The target is the TNase-like domain of probable endonuclease C19F8.04c from Schizosaccharomyces pombe.

Target sequence: KTMFGYVTRVGDGDNFRFYHTPGGRLLGWHWLRKVPCSRSDLSNETISVRLAGIDAPESAHFGKQEQPYALEAKEFLHNKLYHKSVRIIPLKIDRYARLVAGVQYYPIPHFFWKKDIGPQMIRKGLAVVYEGSDGVFCPTKKECLLALEIVAKKKKLSLWSQ

Starting nanobody, numbered sequentially: EVQLLESGGGEVQPGGSLRLSCAASGFTVRAHYMSWYRQAPGKQREWVSEILYNGEILYAESVKGRFTISRDNAKNTLYLQMSSLRAEDTAVYYCAKDDGNMKYEDPLHWGQGTLVTVKP

Here is the predicted structure of the unmutated complex.
């Protein structure tokens, strides 16, 4: 039901590439054996994951300019997840063939305690609660994310500083 | 709109050096994963090197110690310094904005390429 793996690339503040390692979380597999380093090998062996329940500002892409705080959101997600073991809870596949999932990380290395990354982004004002009718919310419920969003708005953090 | 323009290719003797440039517009090079790829005649494009937005650098094993990727954030330009060139390095070299974001059918944005030829 859940999957373990490493984050190999952060796309923007709400999506990343995930290398599934169903026994490799133990012993830090990415440094003990060669994880494929070439872009083509990683692309063939990784899954595109989209964070459930939140919406982060988007980086520049075809026809669109970068949204405010897109780099800050990407940096926050990268600092927490890049080349680290994460646990994901798959929920659905979206129209872009991305795995929409709850994402949990381990703030203390080599320790079993985990945190949901979505609320951390909301708390910093680096993401907003997803409002689409197709939204899914796991493990943190929508009501909890909305409450965190209200606090970030009151503190005028990041996206709410305008 | 995102645009990438490679330059600096040319003909060189084995053991020679070239510096490739990639001028970017429509986005900030500093904020993205930036990569060099190459394609030899009759072969698939292959990854050469990458610089991440946080400054981390990766190289394909075949070019380690000979190629150096860098960027100039003020000029919004990516570079590839190539040394000790060999016949097998002959290829069209491409600069790419390489974030892996599938929402926009966008694993990569490519430039037009610049030809590097290492004479026998």
């Amino acid at each position: 039901k859940t999957m373990f793996g490493y984050v190999t690339r952060v796309g923007d503040g709400d999506n990343f590439r995930f290398y599934h390692t169903p026994g490799g979380r133990l012993l830090g597999w990415h440094w003990l054996r060669k994880v494929p380093c070439s872009r083509s090998d990683l692309s063939n062996e990784t899954i595109s994951v989209r964070l459930a329940g939140i919406d982060a500002p988007e980086s520049a892409h075809f026809g669109k300019q970068e949204q405010p705080y897109a780099l800050e959101a990407k940096e926050f997600l990268h600092n927490k997840l890049y080349h680290k073991s994460v646990r994901i809870i798959p929920l659905k596949i979206d129209r872009y063939a991305r795995l929409v999932a709850g994402v949990q990380y381990y703030p203390i290395p080599h320790f079993f305690w985990k945190k949901d990354i979505g609320p951390q982004m909301i708390r910093k004002g680096l993401a907003v609660v997803y409002e689409g009718s197709d939204g899914v919310f796991c493990p943190t419920k929508k009501e909890c994310l909305l409450a965190l969003e209200i606090v970030a708005k009151k503190k005028k953090l990041s996206l709410w500083s305008q | 709109e995102v645009q990438l323009l490679e330059s600096g290719g040319g003909e060189v003797q084995p053991g020679g050096s070239l510096r490739l440039s990639c001028a970017a517009s429509g986005f900030t090079v500093r904020a993205h994963y930036m990569s060099w790829y190459r394609q030899a005649p009759g072969k698939q494009r292959e990854w050469v090197s990458e610089i991440l937005y946080n400054g981390e650098i990766l190289y394909a094993e075949s070019v380690k110690g000979r190629f150096t990727i860098s960027r100039d954030n003020a000029k919004n330009t990516l570079y590839l310094q190539m040394s000790s060139l060999r016949a097998e390095d002959t290829a069209v070299y491409y600069c790419a904005k390489d974030d892996g974001n599938m929402k926009y059918e966008d694993p990569l944005h490519w430039g037009q390429g610049t030809l590097v030829t290492v004479k026998p």

All structures and binding outcomes here are computed predictions, not measurements.

Round 1 introduces p.Ala31Ser in CDR1, where alanine rests against target Leu71 and hydrogen-bonds through its backbone to target Lys74. The variant is a poorer predicted binder than the start and is dropped. No reliable pose emerges to explain why.

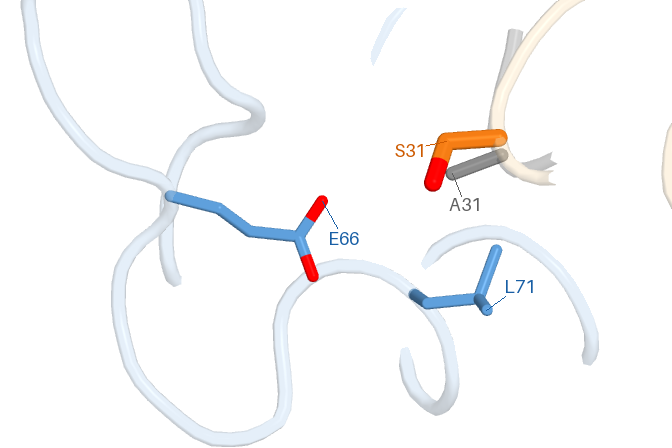
Binder p.Ala31Ser, with the old side chain gray, the new one orange, and target Glu66 and Leu71 blue. The close-ups each come from a single predicted structure, whose polar contacts are dashed; the discussion ignores those that don't recur across predictions.

Round 2 combines p.His32Tyr/p.Glu56Ile/p.Lys103Leu/p.Pro107Glu. CDR3 Lys103 forms a salt bridge with target Glu58 and lies against target Tyr96 and Arg98; His32 (CDR1), Glu56 (CDR2) and Pro107 (CDR3) make little contact. The result, a poorer predicted binder, is discarded. Its placement is uncertain, and although losing the lysine's contacts may matter, no substitution is isolated.

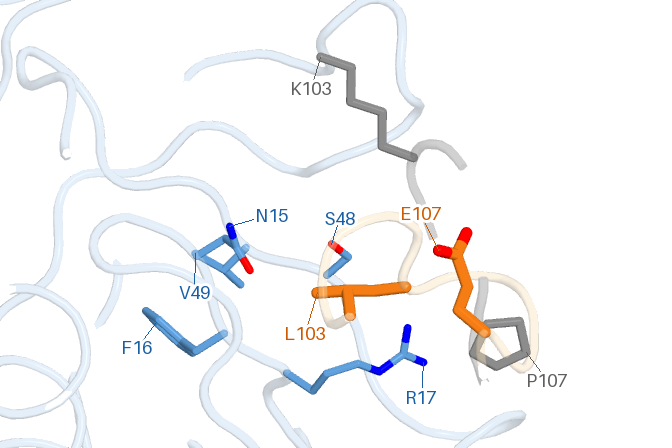
Binder p.Lys103Leu/p.Pro107Glu near target Phe16, Arg17 and Ser48, with the old binder superimposed on the new pose.

Round 3 tests p.His109Val at a CDR3 position that only grazes target Phe62. This is a poorer predicted binder, so the starting design stays. There is no dependable pose, and so faint an original contact does not explain the loss.

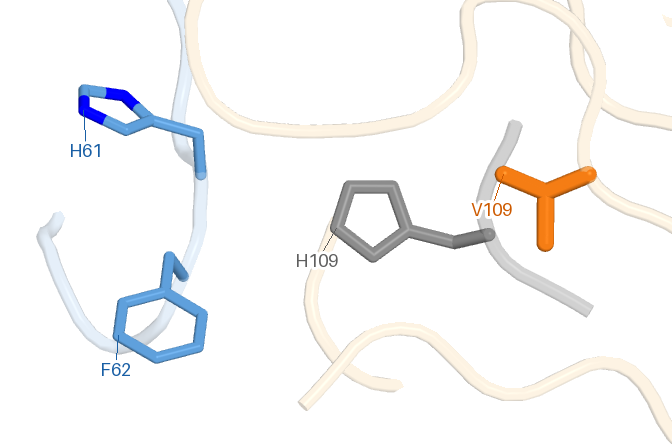
Binder p.His109Val beside target His61 and Phe62.

In round 4, p.Met102Tyr replaces a CDR3 methionine lying against target Ser48. The variant is a better predicted binder and becomes the best design so far. Tyr102 covers target Gly11, Asn15, Phe16 and Arg17, while binder Gly100 gains a backbone hydrogen bond to target Asp12, and binder Asn101 bonds to target His61 and Arg98. The broad ring plausibly seats the loop better, outweighing a lost salt bridge between binder Asp99 and target Lys74.

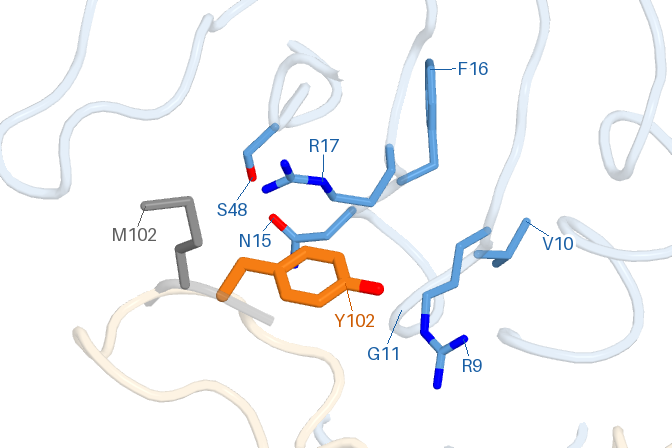
Binder p.Met102Tyr with target Gly11, Asn15, Phe16 and Arg17.

Round 5 applies p.Leu52Phe/p.Leu58Asn/p.Tyr102Phe. In CDR2, Leu52 contacts target Tyr82 and Leu58 brushes target Cys37, while Tyr102 occupies the patch just described. A far poorer predicted binder results and is set aside. It cannot be placed reliably, leaving the cause unresolved.

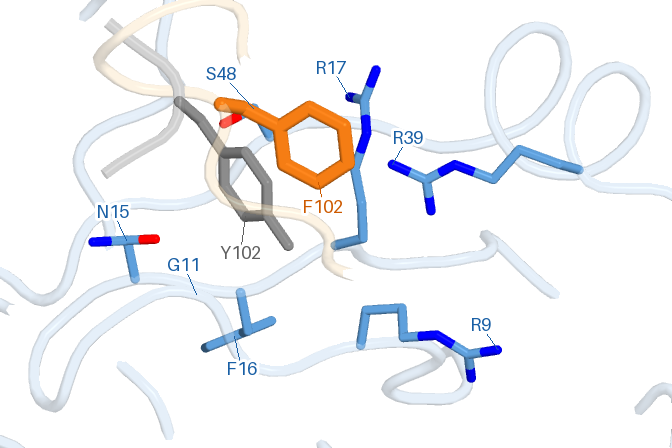
Binder p.Tyr102Phe with target Gly11, Asn15, Phe16 and Arg17.

Round 6 brings p.Leu52Trp/p.Tyr53Phe/p.Gly100Asp/p.Pro107Leu. In CDR2, Leu52 meets target Tyr82, and Tyr53 touches target Glu75 and hydrogen-bonds to target His78. In CDR3, Gly100 pairs its backbone with that of target Asp12, and Pro107 skims target Arg39. The combination is a better predicted binder and is carried forward. Trp52 spans target His78 and Tyr82, and Phe53 lies along the target helix at Leu71, Lys74, Glu75 and His78, with binder Asn54 now bonding to that histidine. Asp100 forms a salt bridge with target Arg39, and Leu107 reaches target Phe62. Wider nonpolar contact and the added charge pair may both contribute.

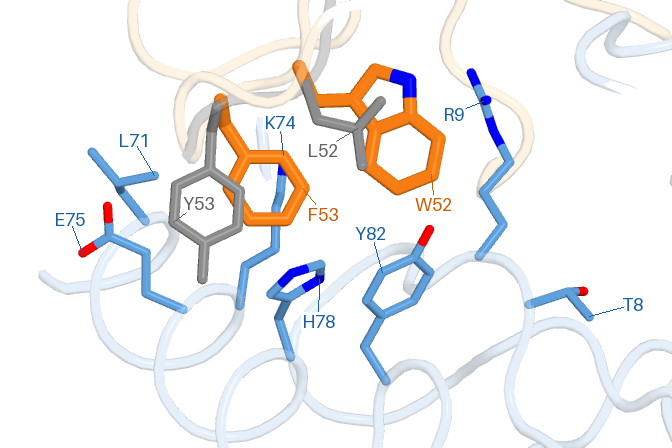
Binder p.Leu52Trp/p.Tyr53Phe with target Leu71, Lys74, Glu75, His78 and Tyr82.

Round 7 makes p.Trp52Thr/p.Asp98Gln/p.Tyr102Phe. Trp52 covers target His78 and Tyr82, CDR3 Asp98 has a backbone hydrogen bond to target Arg9 and a salt bridge to target Arg39, and Tyr102 lacks steady contacts in this background. The variant is a comparable predicted binder and is not adopted. Thr52 keeps only target His78, Gln98 hydrogen-bonds to target Arg9 and Val10, and Phe102 settles around target Phe16. Gains in CDR3 may offset the lost ring and salt bridge.

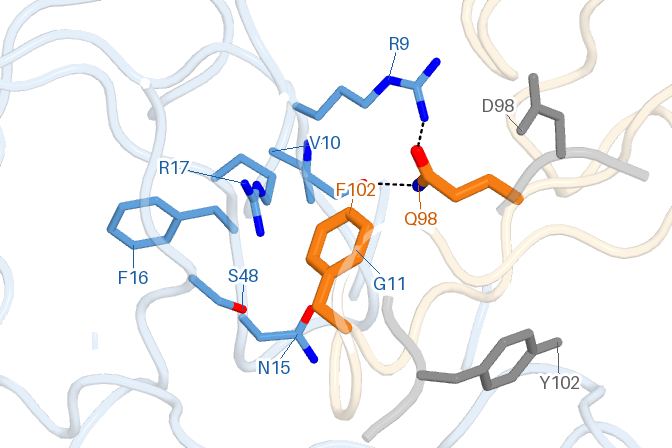
Binder p.Asp98Gln/p.Tyr102Phe with target Arg9, Val10, Phe16 and Arg17.

Round 8 tests p.Tyr33Phe/p.Trp52Leu/p.Lys103Pro. CDR1 Tyr33 leans on target Arg9 and hydrogen-bonds to the backbone of target Val10. Trp52 contacts target His78 and Tyr82, and Lys103 engages target Glu58 and Tyr96. This design is a far poorer predicted binder and is dropped. The modeling yields no trustworthy arrangement, but removing the tyrosine hydroxyl or constraining CDR3 with proline could each be costly.

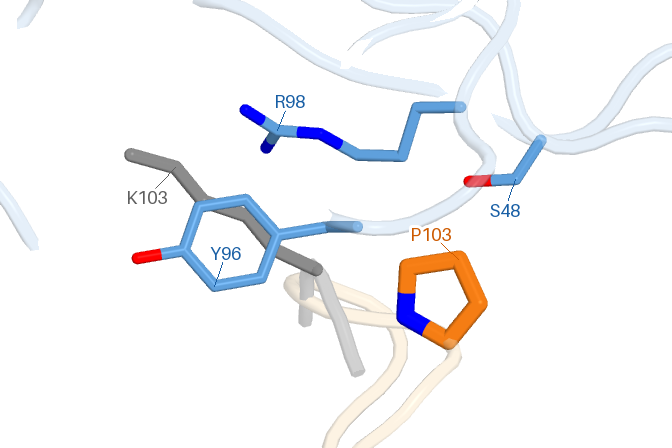
Binder p.Lys103Pro near target Ser48, Tyr96 and Arg98, with the old binder overlaid on the new pose.

Round 9 applies p.Ala31Ser to the round 6 design, whose alanine still contacts target Leu71 and Lys74. It is a similar predicted binder and is not kept. Ser31 retains both contacts and hydrogen-bonds to target Glu66, but binder Lys103 loses its salt bridge to target Glu58, perhaps canceling the gain. The contrast with round 1 suggests that this substitution's effect depends on the surrounding sequence.

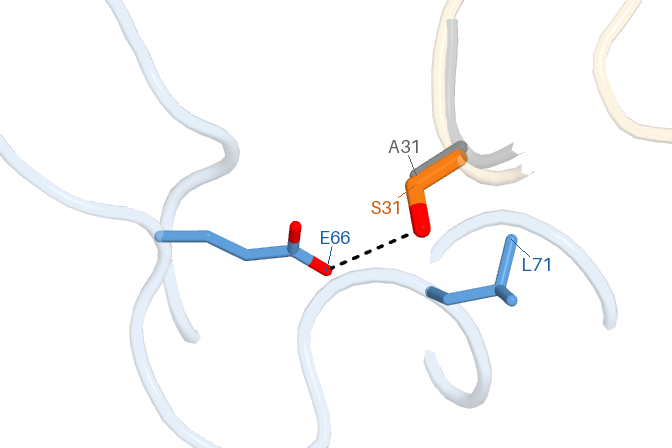
Binder p.Ala31Ser beside target Glu66 and Leu71.

Round 10 combines p.Ala31Ser/p.His32Asn/p.Trp52Leu/p.Asp98Glu. Beforehand, Ala31 touches target Leu71 and Lys74, His32 meets target Ala60, Trp52 covers target His78 and Tyr82, and Asp98 engages target Arg9 and Arg39. The variant is probably a poorer predicted binder, and the best design so far stands. Ser31 bonds to target Glu66 and Glu98 pairs with both arginines, but Asn32 loses target Ala60 and Leu52 loses target His78. Reduced packing may outweigh the polar gains.

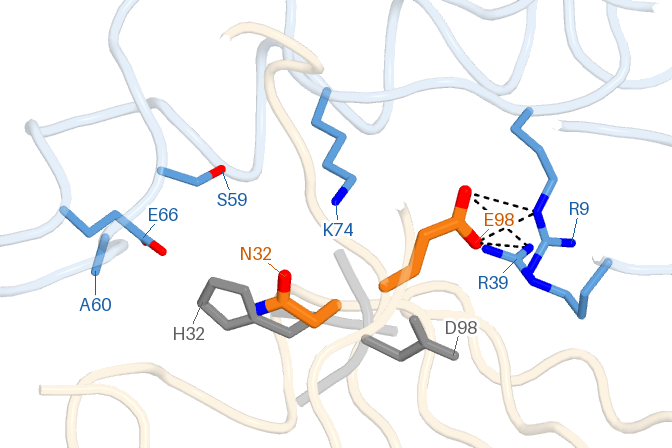
Binder p.His32Asn/p.Asp98Glu with target Arg9, Arg39, Ala60 and Lys74.

Round 11 introduces p.Ala31Glu/p.Leu107Trp/p.Leu108Tyr. Ala31 sits at target Leu71 and Lys74; in CDR3, Leu107 contacts target Phe62 and Leu108 grazes target Arg39. An about equally good predicted binder results and is not retained. The pose shifts, with Trp107 against target Arg17 and Ser48, and Tyr108 hydrogen-bonded to target Arg39 and Ser43. Glu31 bonds to the backbone of target Ala60 but approaches target Glu66. That repulsion and a lost salt bridge between binder Arg30 and target Glu75 may balance the new contacts.

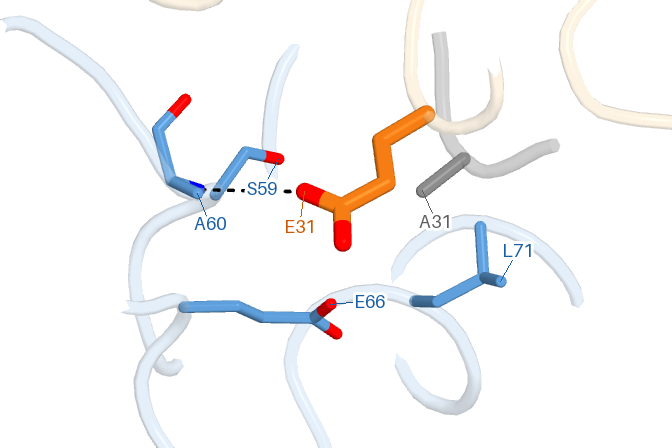
Binder p.Ala31Glu with target Ser59, Ala60, Glu66 and Leu71.

Round 12 makes p.Glu50Asp/p.Lys103Tyr/p.Leu108Trp. CDR2 Glu50 forms a salt bridge with target Arg9, Lys103 contacts target Glu58 and Tyr96, and Leu108 lightly touches target Arg39. The variant, a far poorer predicted binder, is discarded. No convincing pose is found; a shorter acid might not reach Arg9, and the bulky rings might crowd the interface.

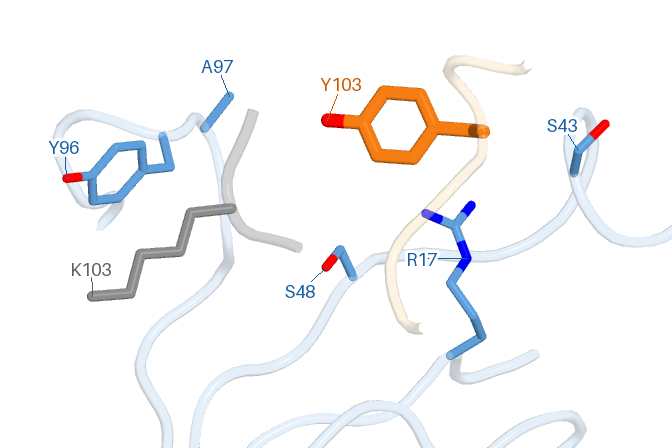
Binder p.Lys103Tyr near target Arg17, Ser48 and Tyr96, with the old binder superimposed on the new pose.

Round 13 joins p.Ala31Ser/p.Leu58Asn/p.Asp98Glu. Ala31 contacts target Leu71 and Lys74, Leu58 rests on target Cys37, and Asp98 engages target Arg9 and Arg39. This is a better predicted binder and becomes the best design so far. In a shifted pose, Ser31 hydrogen-bonds to target Glu66, Asn58 just reaches target Ser38, and Glu98 lies along target Arg9 and forms a salt bridge with it. Binder Tyr102 regains target Phe16. The longer acid may help reseat CDR3, although Ser31 and Glu98 also appear in round 10, so the benefit seems to depend on the combination.

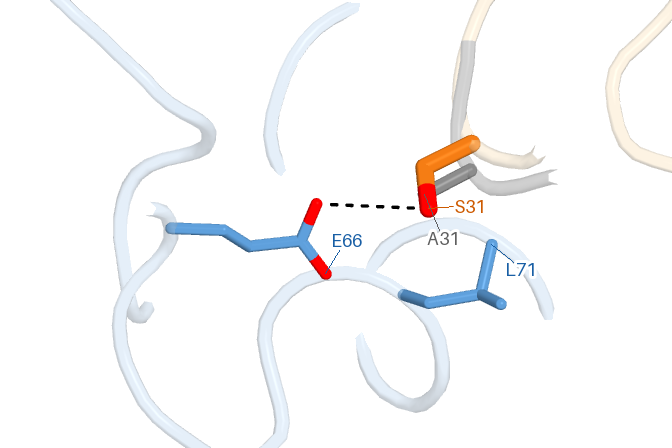
Binder p.Ala31Ser with target Glu66 and Leu71.

Round 14 tests p.Asp100His. The backbone of this CDR3 aspartate now hydrogen-bonds to target Asp12 and Asn15, while its negative charge lies near that of Asp12. The variant is a comparable predicted binder and is not adopted. The pose moves, placing His100 against target Arg9 and Arg17. Any relief of repulsion may be offset as binder Glu98, Asn101 and Tyr102 lose contacts.

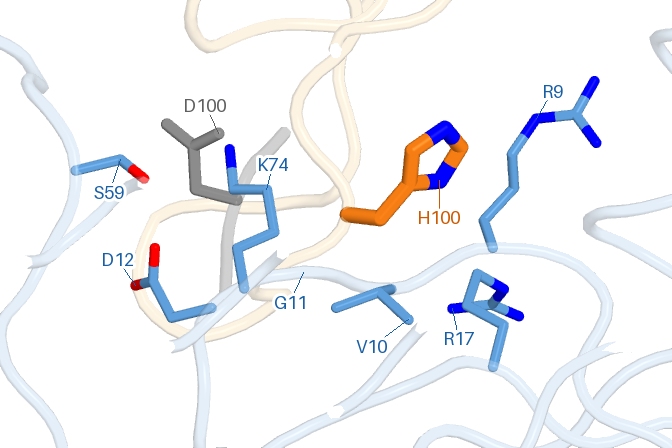
Binder p.Asp100His with target Arg9, Asp12 and Arg17.

The best design overall comes from round 13 and carries p.Ala31Ser/p.Leu52Trp/p.Tyr53Phe/p.Leu58Asn/p.Asp98Glu/p.Gly100Asp/p.Met102Tyr/p.Pro107Leu. It is a far better predicted binder than the start, with an interface modeled at moderate confidence.

Final sequence: EVQLLESGGGEVQPGGSLRLSCAASGFTVRSHYMSWYRQAPGKQREWVSEIWFNGEINYAESVKGRFTISRDNAKNTLYLQMSSLRAEDTAVYYCAKEDDNYKYEDLLHWGQGTLVTVKP

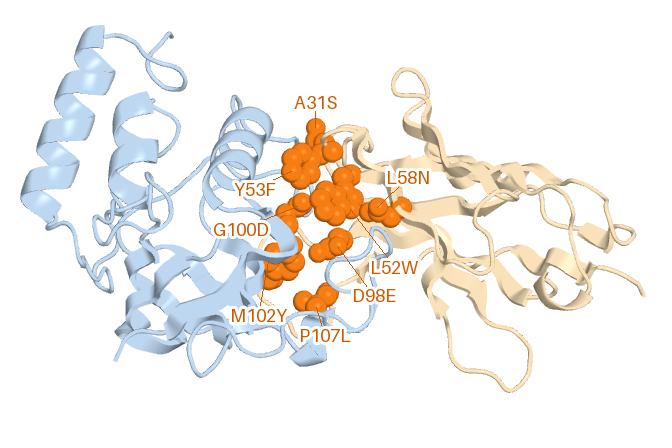
The final complex, with the target pale blue, the binder pale orange and the side chains that differ from the start as orange spheres.

The predictions favor aromatic side chains on two target surfaces: binder Trp52 and Phe53 over target Leu71, His78 and Tyr82, and binder Tyr102 over target Gly11, Phe16 and Arg17. Only the tyrosine's benefit is shown in isolation, and threonine at binder position 52 is tolerated in one combination. Target Arg9 is best matched by the binder acids Glu50 and Glu98, together with Tyr33, which also bonds to the backbone of target Val10. Binder position 31 suits a small residue, with serine reaching target Glu66; position 100 contributes backbone bonds and tolerates histidine; and Leu107 adds packing at target Arg17 and Ser43.

The predictions also favor keeping binder Lys103 against target Tyr96 and Arg98, since every design replacing it fares worse, though always alongside other substitutions. The same qualified caution applies to changing binder His32, Tyr33 or Glu50, while p.His109Val is unfavorable by itself in the starting design.